Target, a putative cytochrome c from Acidocella: MSFQKIASKTALLTLFSLAAFTPGQAACPSGGIYSSAQAQAGMSVYNDKCASCHNADMSGNSGPALAGPKFQAYLQFTKITASQLESFIATQMPADAPGSLTDTQYKDIFAYILSYNHYPAGTADMTNDGLSCLNMLPYPGKAQ

Starting design, a 75-residue minibinder: NKLSPEFLREQKKEMKEMKKLMRKNGGLGAPAASKASPKQRKFARELVLQLMKRLDYLMDNMTPEQYAEFMADDD

Folding the sequences together gives this model.
């Protein structure tokens, strides 16, 4: 009586892992990309952290103007997008302590800057995806 | 006069080069901005300031017609 070893065949199933990313289509809000409440909060942070270099009226001082004809000229020459501008602020400002604020504070500040320049508000708070929905040009503010 | 057509063309050329340097060093919030060193960030901030100062001078001295031509971008 002899039982032979049963040779088990291991079928190597290469599971074709379908990394099917359904990329989320970022839905742009029908209105503006920041809320009025966000801009109001941003005014406080702006006055505390930014106004010493940029002035309370965003006319510029040691830092560049953030509103008016000089800001419009900067937008027109550089063609900077809303995403690029927010990212610059969030990583490079304040010049003395770059990146020292929270992400919420940086978005609140940017919302305030957008509001001051007459970009329309919406009902939802700013998100990174929402920034791609705003064209900085044409500039909506009146020439001062 | 200070704002000859040749002077304005030179200024536009130089400012376009400053814009390219700003992009390389994270000055325009490009993907490189998250990897920029403190020295590169400082350099980019200084380029922004220099570009803005030059724009301020040019805006005070250009006619509206010169401004429109200066801001026109063929790219």
């Amino acid at each position: 009586m002899s039982f032979q070893k049963i040779a088990s065949k291991t079928a190597l199933l290469t599971l074709f892992s379908l990394a099917a990313f359904t990329p989320g289509q970022a839905a742009c809000p029908s209105g503006g990309i920041y809320s009025s409440a966000q801009a109001q909060a941003g005014m406080s942070v702006y006055n505390d952290k930014c106004a010493s270099c940029h002035n309370a009226d965003m006319s510029g001082n040691s830092g560049p103007a953030l509103a008016g004809p000089k800001f419009q000229a900067y937008l027109q020459f550089t063609k900077i997008t809303a995403s690029q501008l927010e990212s610059f602020i969030a990583t490079q400002m304040p010049a003395d302590a770059p990146g020292s604020l929270t992400d919420t504070q940086y978005k609140d500040i940017f919302a305030y800057i957008l509001s001051y320049n007459h970009y329309p508000a919406g009902t939802a708070d700013m998100t990174n995806d929402g920034l791609s929905c705003l064209n900085m040009l044409p500039y909506p503010g009146k020439a001062q | 006069n200070k704002l000859s057509p040749e002077f304005l063309r030179e200024q536009k050329k130089e400012m376009k080069e400053m814009k390219k340097l700003m992009r390389k060093n994270g000055g325009l919030g490009a993907p490189a901005a998250s990897k920029a060193s403190p020295k590169q960030r400082k350099f980019a901030r200084e380029l922004v300031l220099q570009l803005m100062k030059r724009l301020d001078y040019l805006m005070d001295n250009m006619t509206p017609e010169q401004y429109a031509e200066f801001m026109a971008d063929d790219d």

The site on the target combines helices and loops. It offers aromatic rings at Tyr74, Phe77 and Phe88, amides at Gln76 and Gln92, and positive charges at Lys70 and Lys79. The binder lays its third helix across this surface, with further contacts from its loops and its first and fourth helices.

All structures and binding effects here are computational predictions, with no experimental measurements behind them. Each round makes one mutation in the incumbent, the best design so far, and is judged against it.

## Round 1: Position 41

Is lysine in place of Arg41 tolerated without loss of affinity?

Result: Yes, predicted affinity is about the same. Arg41, on the third helix, rests against target Gln92, while lysine keeps the charge but only grazes that residue. Salt bridges to target Lys70 and Lys79 disappear, perhaps offset by new contacts with target Gln84 and Phe88. The starting design remains the incumbent.

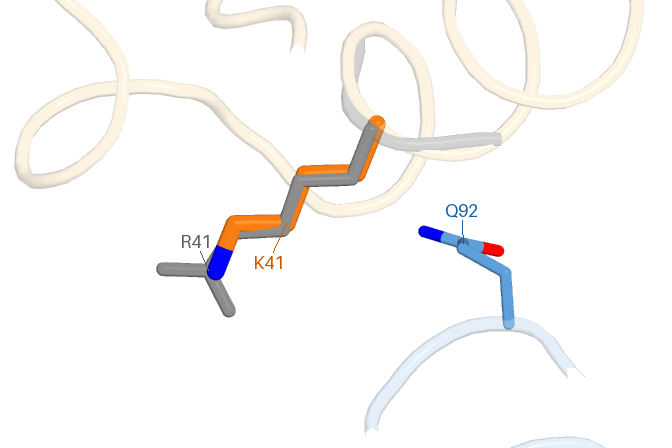
Lysine (orange) in place of Arg41 (gray) near target Gln92 (blue), with the old binder laid onto the new pose. The close-ups each come from a single predicted structure, whose polar contacts are dashed; some don't hold up in repeat predictions, and the text doesn't count them.

## Round 2: Position 41

Does histidine in place of Arg41 damage binding to the target?

Result: It doesn't; modelled binding is stable. Histidine lies against target Gln92 as arginine does, suggesting that this contact needs neither arginine's length nor its full positive charge. Arg41 stays.

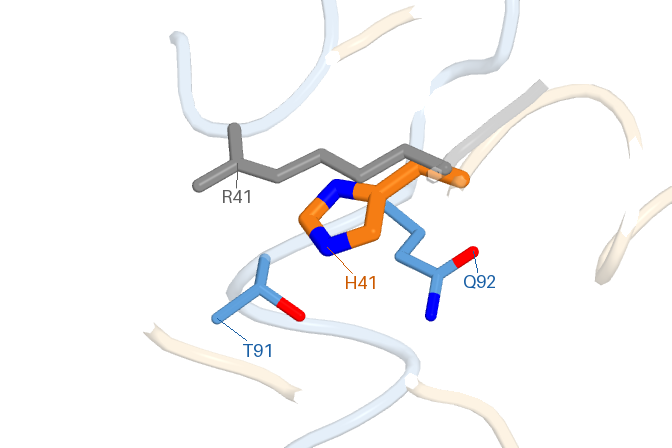
Histidine in place of Arg41, with target Thr91 and Gln92.

## Round 3: Position 15

How does arginine in place of Met15 look for binding?

Result: Poor; predicted binding deteriorates. Both side chains reach target Phe77 from the first helix, but with arginine, nearby binder Lys19 loses its hydrogen bond to the Phe77 backbone and its contact with target Thr78. A charged group probably suits this aromatic patch less well than methionine does. Met15 stays.

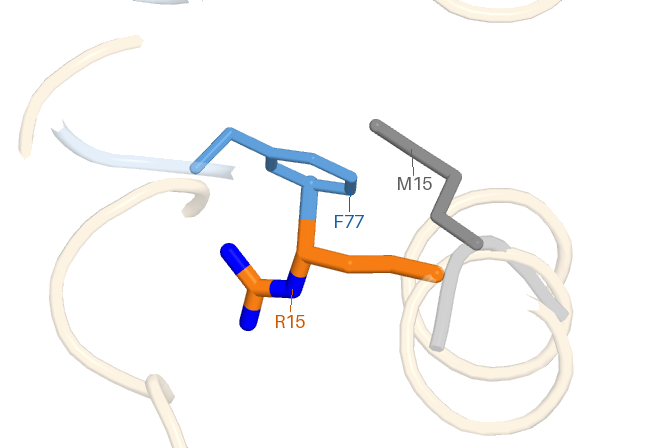
Arginine in place of Met15, with target Phe77.

## Round 4: Position 41

Is leucine in place of Arg41 worth having?

Result: Not for binding, where little change is expected. Leucine hardly reaches target Gln92, so close packing here seems dispensable. Elsewhere, binder Leu55 meets target Tyr74 and the salt bridge to target Lys79 is lost. The incumbent stands.

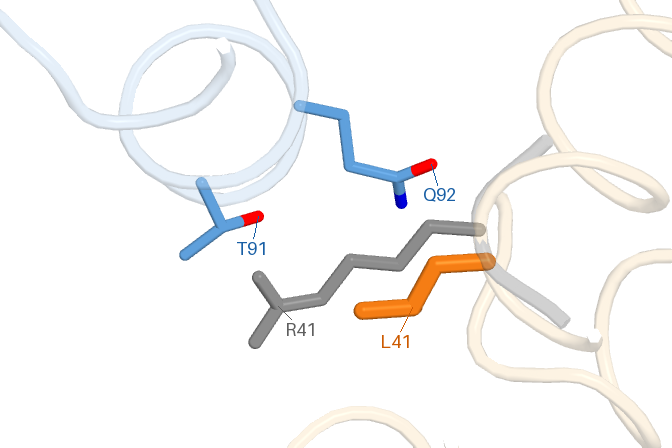
Leucine in place of Arg41, with target Thr91 and Gln92.

## Round 5: Position 71

Would the binder bind better or worse with phenylalanine in place of Met71?

Result: Neither; predicted binding is similar. From the fourth helix, the ring covers target Ala73, Gln76 and Phe77 just as methionine does. Although some contacts shift elsewhere, one large hydrophobic side chain appears able to stand in for the other. Met71 stays.

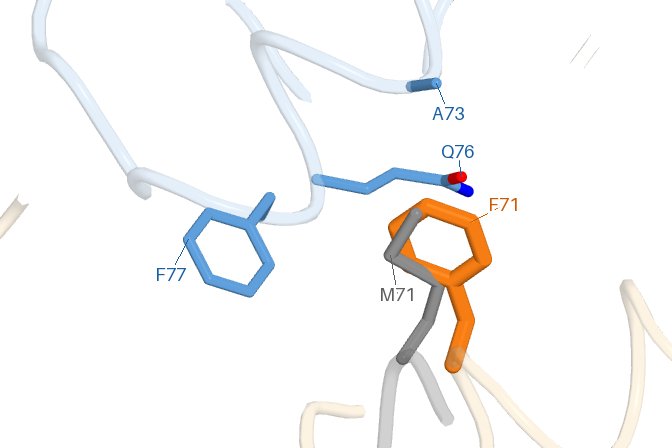
Phenylalanine in place of Met71, with target Ala73, Gln76 and Phe77.

## Round 6: Position 56

Is alanine in place of Asp56 tolerated without loss of affinity?

Result: Yes, and predicted affinity even improves. Asp56, on the third helix, forms a salt bridge with target Lys70, and alanine gives that up while still touching the lysine. Binder Leu55 gains packing against target Ala73 and Tyr74, and binder Lys19 moves its hydrogen bond from the backbone of target Phe77 to that of Thr78.

Alanine favors helices more than aspartate does and has no charge to strip of water, which may outweigh the lost ion pair. The Ala56 design becomes the incumbent.

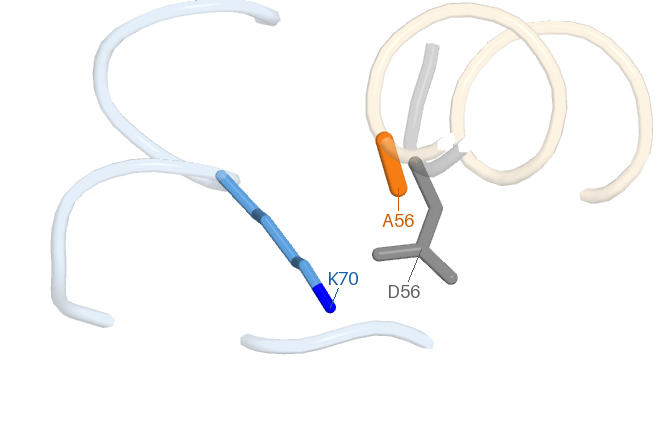
Alanine in place of Asp56, with target Lys70.

## Round 7: Position 41

With Ala56 present, does lysine in place of Arg41 damage binding?

Result: It doesn't; computed binding holds steady. Lysine takes over the contact with target Gln92 and the other contacts persist, again suggesting a permissive position. The incumbent keeps Arg41.

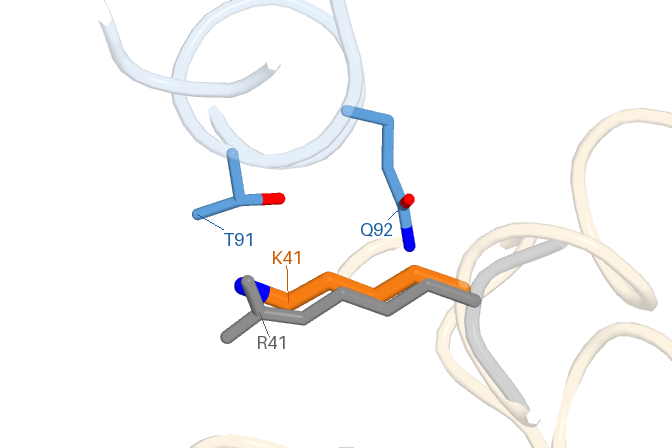
Lysine in place of Arg41, with target Thr91 and Gln92.

## Round 8: Position 29

How does isoleucine in place of Gly29 look for binding?

Result: Unremarkable, with predicted binding about the same. This loop glycine skims target Gln84, Ser87 and Phe88, and isoleucine, despite its bulk, only brushes the first two. Neighboring binder Leu28 loses contact with target Ile80, while binder Lys19 gains contact with target Phe77. Gly29 stays.

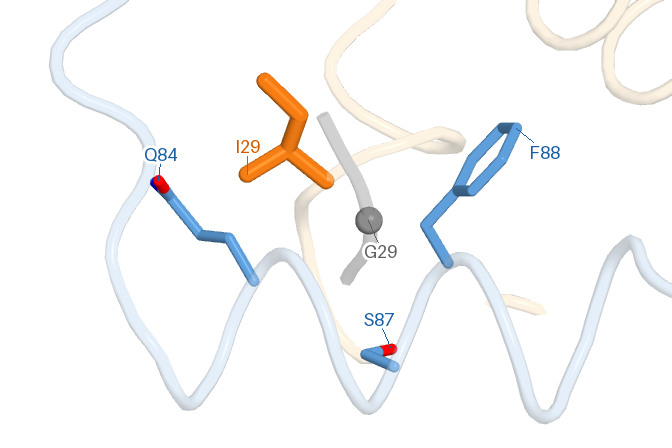
Isoleucine in place of Gly29, with target Gln84, Ser87 and Phe88.

## Round 9: Position 45

Is it worth putting lysine in place of Arg45?

Result: Probably not; binding is predicted to fall. Arg45, on the third helix, hydrogen-bonds to target Gln92 and lies against both it and target Ala95. Lysine touches target Phe88 and Gln92 but makes no such bond. Since the charge is preserved, the loss points to the reach and hydrogen bonding of arginine's guanidinium group. Arg45 stays.

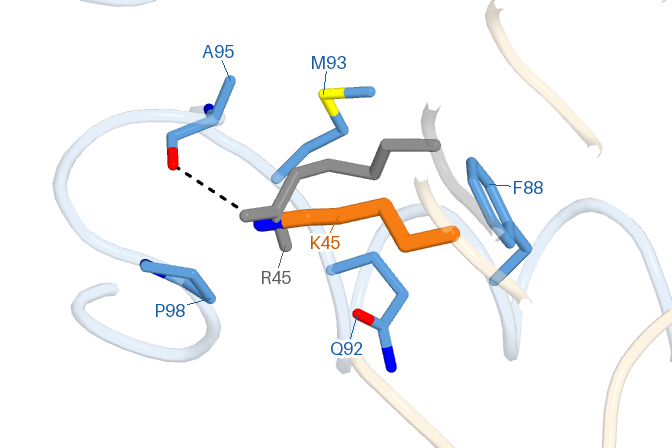
Lysine in place of Arg45, with target Phe88, Gln92, Met93, Ala95 and Pro98.

## Round 10: Position 45

Would binding be better or worse with methionine in place of Arg45?

Result: Worse, according to the prediction. Methionine settles against target Phe88, Gln92 and Met93, but like lysine it lacks the hydrogen bond to Gln92 and the contact with target Ala95. Hydrophobic packing apparently cannot make up for them, and the mutation is dropped.

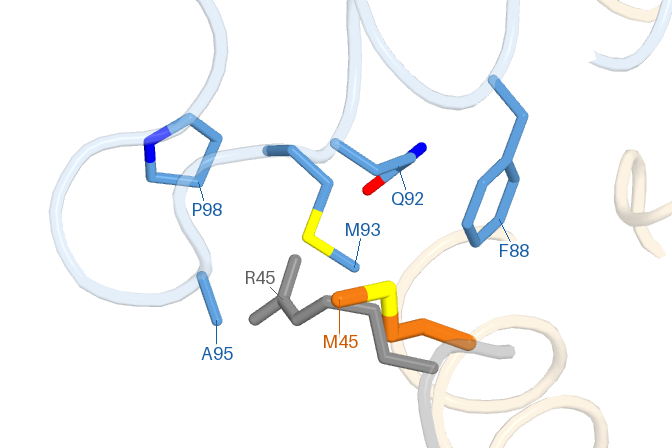
Methionine in place of Arg45, with target Phe88, Gln92, Met93, Ala95 and Pro98.

## Round 11: Position 55

Can the binder take tyrosine in place of Leu55 without losing affinity?

Result: No, predicted affinity falls sharply. Leu55, on the third helix, sits against target Ala73 and Tyr74. The tyrosine variant cannot be placed reliably on the target, so its contacts are unknown. One plausible explanation is that the rigid ring is too large for the space leucine fills. Leu55 stays.

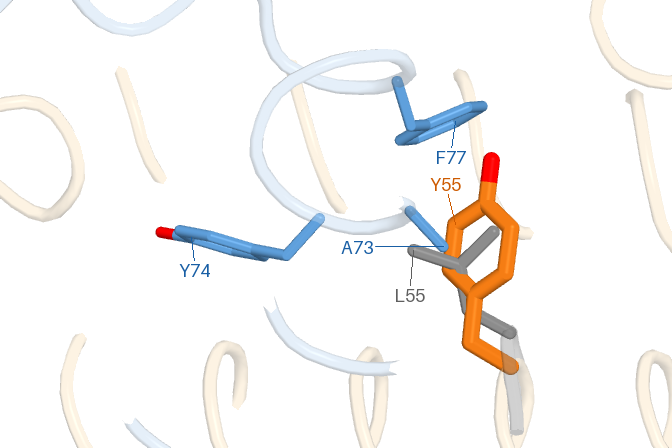
Tyrosine in place of Leu55, with target Ala73, Tyr74 and Phe77.

## Round 12: Position 33

Does methionine in place of Ala33 harm binding?

Result: It doesn't; binding is expected to stay level. Ala33, on the second helix, has only glancing contact with target Thr91. Methionine also reaches toward target Gln92 but packs firmly on neither, as might be expected at the rim of an interface. Ala33 stays.

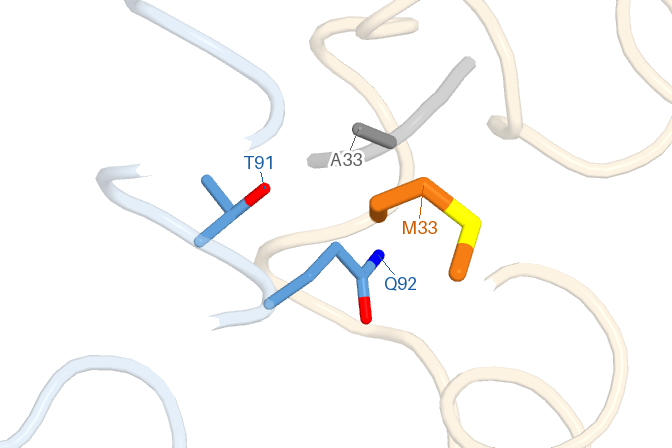
Methionine in place of Ala33, with target Thr91 and Gln92.

## Round 13: Position 71

How does binding look with serine in place of Met71?

Result: Poor; modelled binding weakens. Methionine spans target Ala73, Gln76 and Phe77, whereas the short, polar serine makes no lasting contact. Binder Phe70 also loses its hold on target Phe77. Given that phenylalanine is tolerated at position 71, hydrophobic bulk seems to be the requirement. Met71 stays.

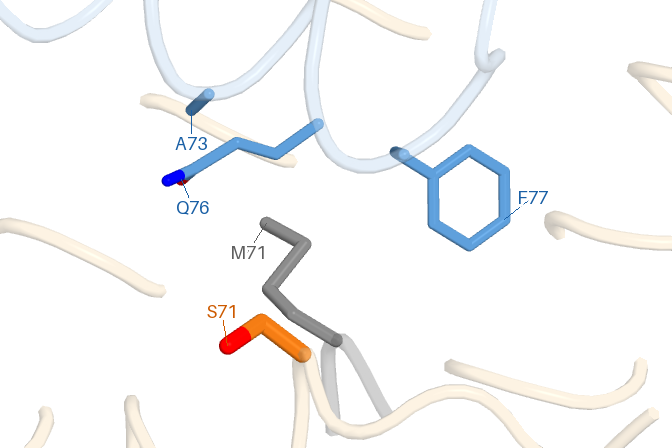
Serine in place of Met71, with target Ala73, Gln76 and Phe77.

## Round 14: Position 29

Is serine in place of Gly29 a worthwhile mutation?

Result: Probably not; weaker binding is predicted. Of glycine's faint contacts, serine retains only target Gln84, and binder Arg41 comes away from target Gln92. That Arg41 contact is also lost with the tolerated isoleucine, so the contacts do not clearly explain the decline. Gly29 stays.

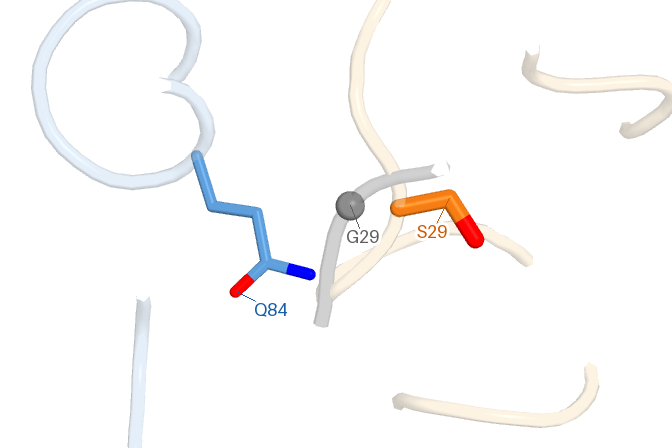
Serine in place of Gly29 near target Gln84, with the old binder laid onto the new pose.

## Round 15: Position 49

With histidine in place of Leu49, would the binder hold the target more tightly or less?

Result: Neither; binding is expected to be similar. Leu49, on the third helix, scarcely meets target Ser62 and Pro64. Histidine hydrogen-bonds to the Ser62 backbone and leans on Pro64, but the cost of taking polar groups out of water may cancel the benefit. Leu49 stays.

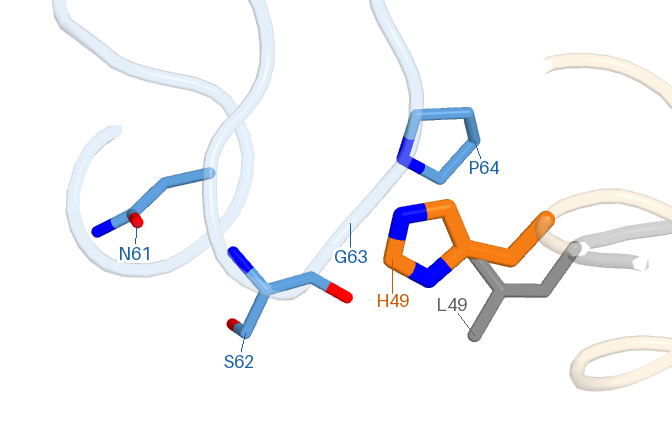
Histidine in place of Leu49, with target Asn61, Ser62, Gly63 and Pro64.

## Round 16: Position 29

Is arginine in place of Gly29 tolerated without loss of affinity?

Result: No, affinity is predicted to drop. Arginine merely brushes target Ser87 and gives up glycine's light contacts with target Gln84 and Phe88. With serine also unfavorable and isoleucine neutral, this loop position may disfavor polar side chains that find no partner, though the contacts do not settle it. The incumbent stands.

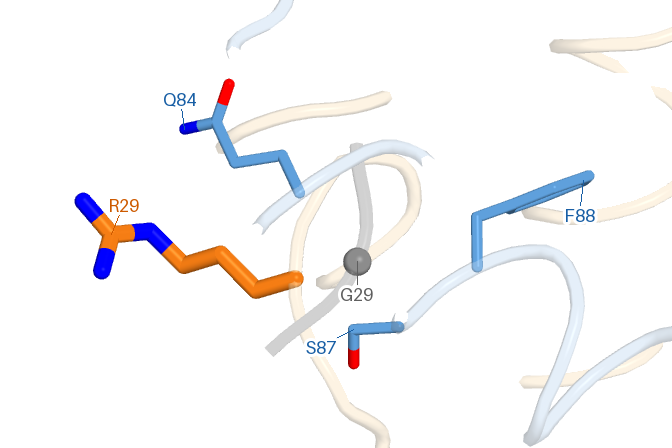
Arginine in place of Gly29, with target Gln84, Ser87 and Phe88.

## Round 17: Position 52

Does histidine in place of Met52 damage binding to the target?

Result: It doesn't; predicted binding improves. Both side chains extend from the third helix to target Pro64 and Tyr74. Elsewhere, binder Met22 gains contact with Tyr74, while binder Leu55 loses target Ala73.

Histidine's flat ring may fit against the proline and tyrosine rings better than a flexible methionine, although the unchanged partners leave this an inference. His52 joins Ala56 in the new incumbent.

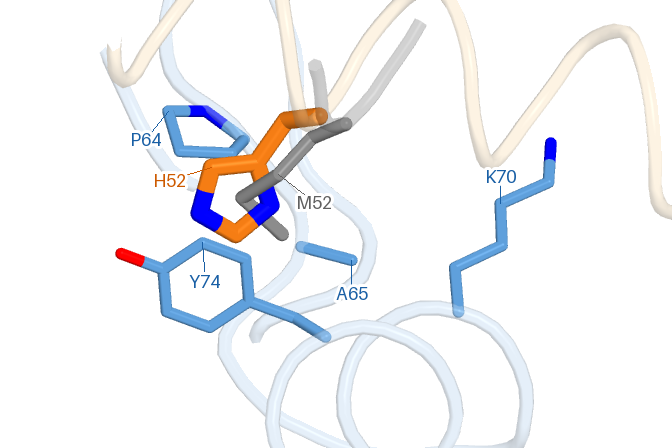
Histidine in place of Met52, with target Pro64, Ala65, Lys70 and Tyr74.

## Round 18: Position 56

How does glutamine in place of Ala56 look for binding?

Result: Unremarkable, with little change predicted. Glutamine touches target Lys70 as alanine does, although a salt bridge from binder Asp60 to that lysine is lost. Alanine and glutamine are both uncharged and comfortable in helices, which may matter more here than size. Ala56 stays.

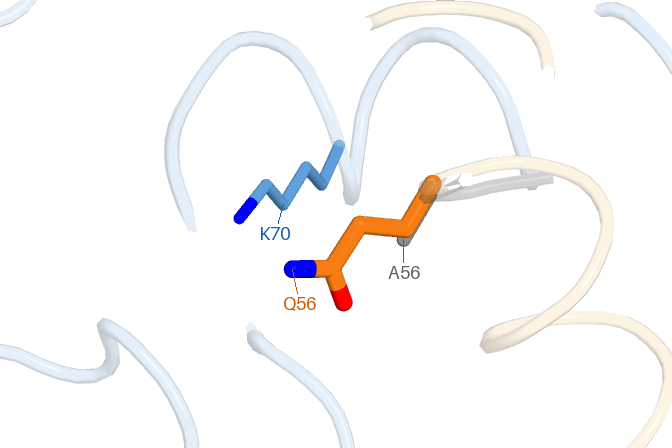
Glutamine in place of Ala56, with target Lys70.

## Round 19: Position 59

Is valine in place of Met59 worth having?

Result: Probably, yes. A gain in binding is predicted. Met59, late in the third helix, contacts target Pro69, Lys70 and Ala73. Valine keeps the first two, and binder Leu55 regains Ala73, while binder Met22 and Leu51 lose contact with target Tyr74.

The compact valine may leave more room for Leu55, and it has less flexibility to surrender on binding. Val59 is carried forward.

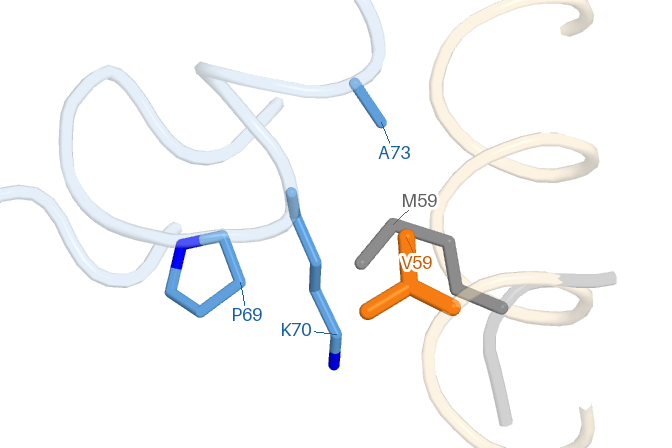
Valine in place of Met59, with target Pro69, Lys70 and Ala73.

## The best design

The best design overall carries histidine in place of Met52, alanine in place of Asp56 and valine in place of Met59. Its predicted binding is far better than that of the starting design, and its interface is modelled with confidence.

Final sequence: NKLSPEFLREQKKEMKEMKKLMRKNGGLGAPAASKASPKQRKFARELVLQLHKRLAYLVDNMTPEQYAEFMADDD

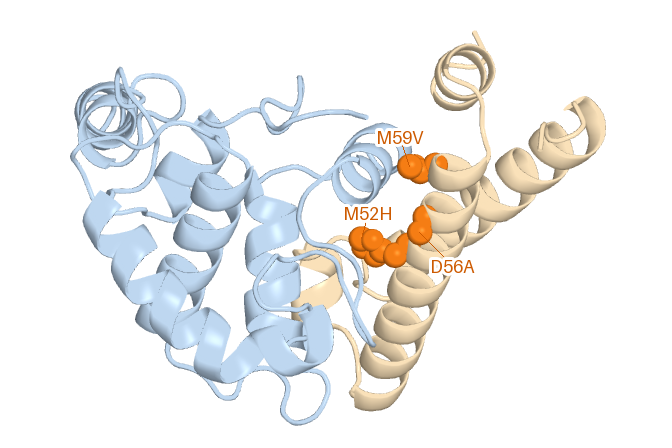
The whole final complex, with the target pale blue, the binder pale orange and the side chains that differ from the start as orange spheres.

## What this target wants

The predictions favor a well-fitted hydrophobic surface over target Ala73, Tyr74 and Phe77. Binder Leu55 touches all three, while Met15, Leu51, Phe70 and Met71 gather around Phe77. Position 55 does far better with leucine than tyrosine, position 15 prefers methionine to arginine, and position 71 accepts methionine or phenylalanine.

Along the third helix, they favor histidine at 52 against target Pro64 and Tyr74, an uncharged residue at 56 beside target Lys70, and a compact valine at 59 against target Pro69 and Lys70. Among polar contacts, arginine at 45, hydrogen-bonded to target Gln92, has the clearest support. Binder Lys19, Ala30, Asp60 and Tyr67 also make polar contacts in the final model, but no mutation tests them directly.

The mutations tried at binder positions 33, 41 and 49 make little predicted difference, even when a hydrogen bond is added. The predictions argue against a bulky ring at 55 above all, and also against aspartate at 56, arginine at 15, a small polar residue at 71, lysine or methionine at 45, and serine or arginine in place of Gly29.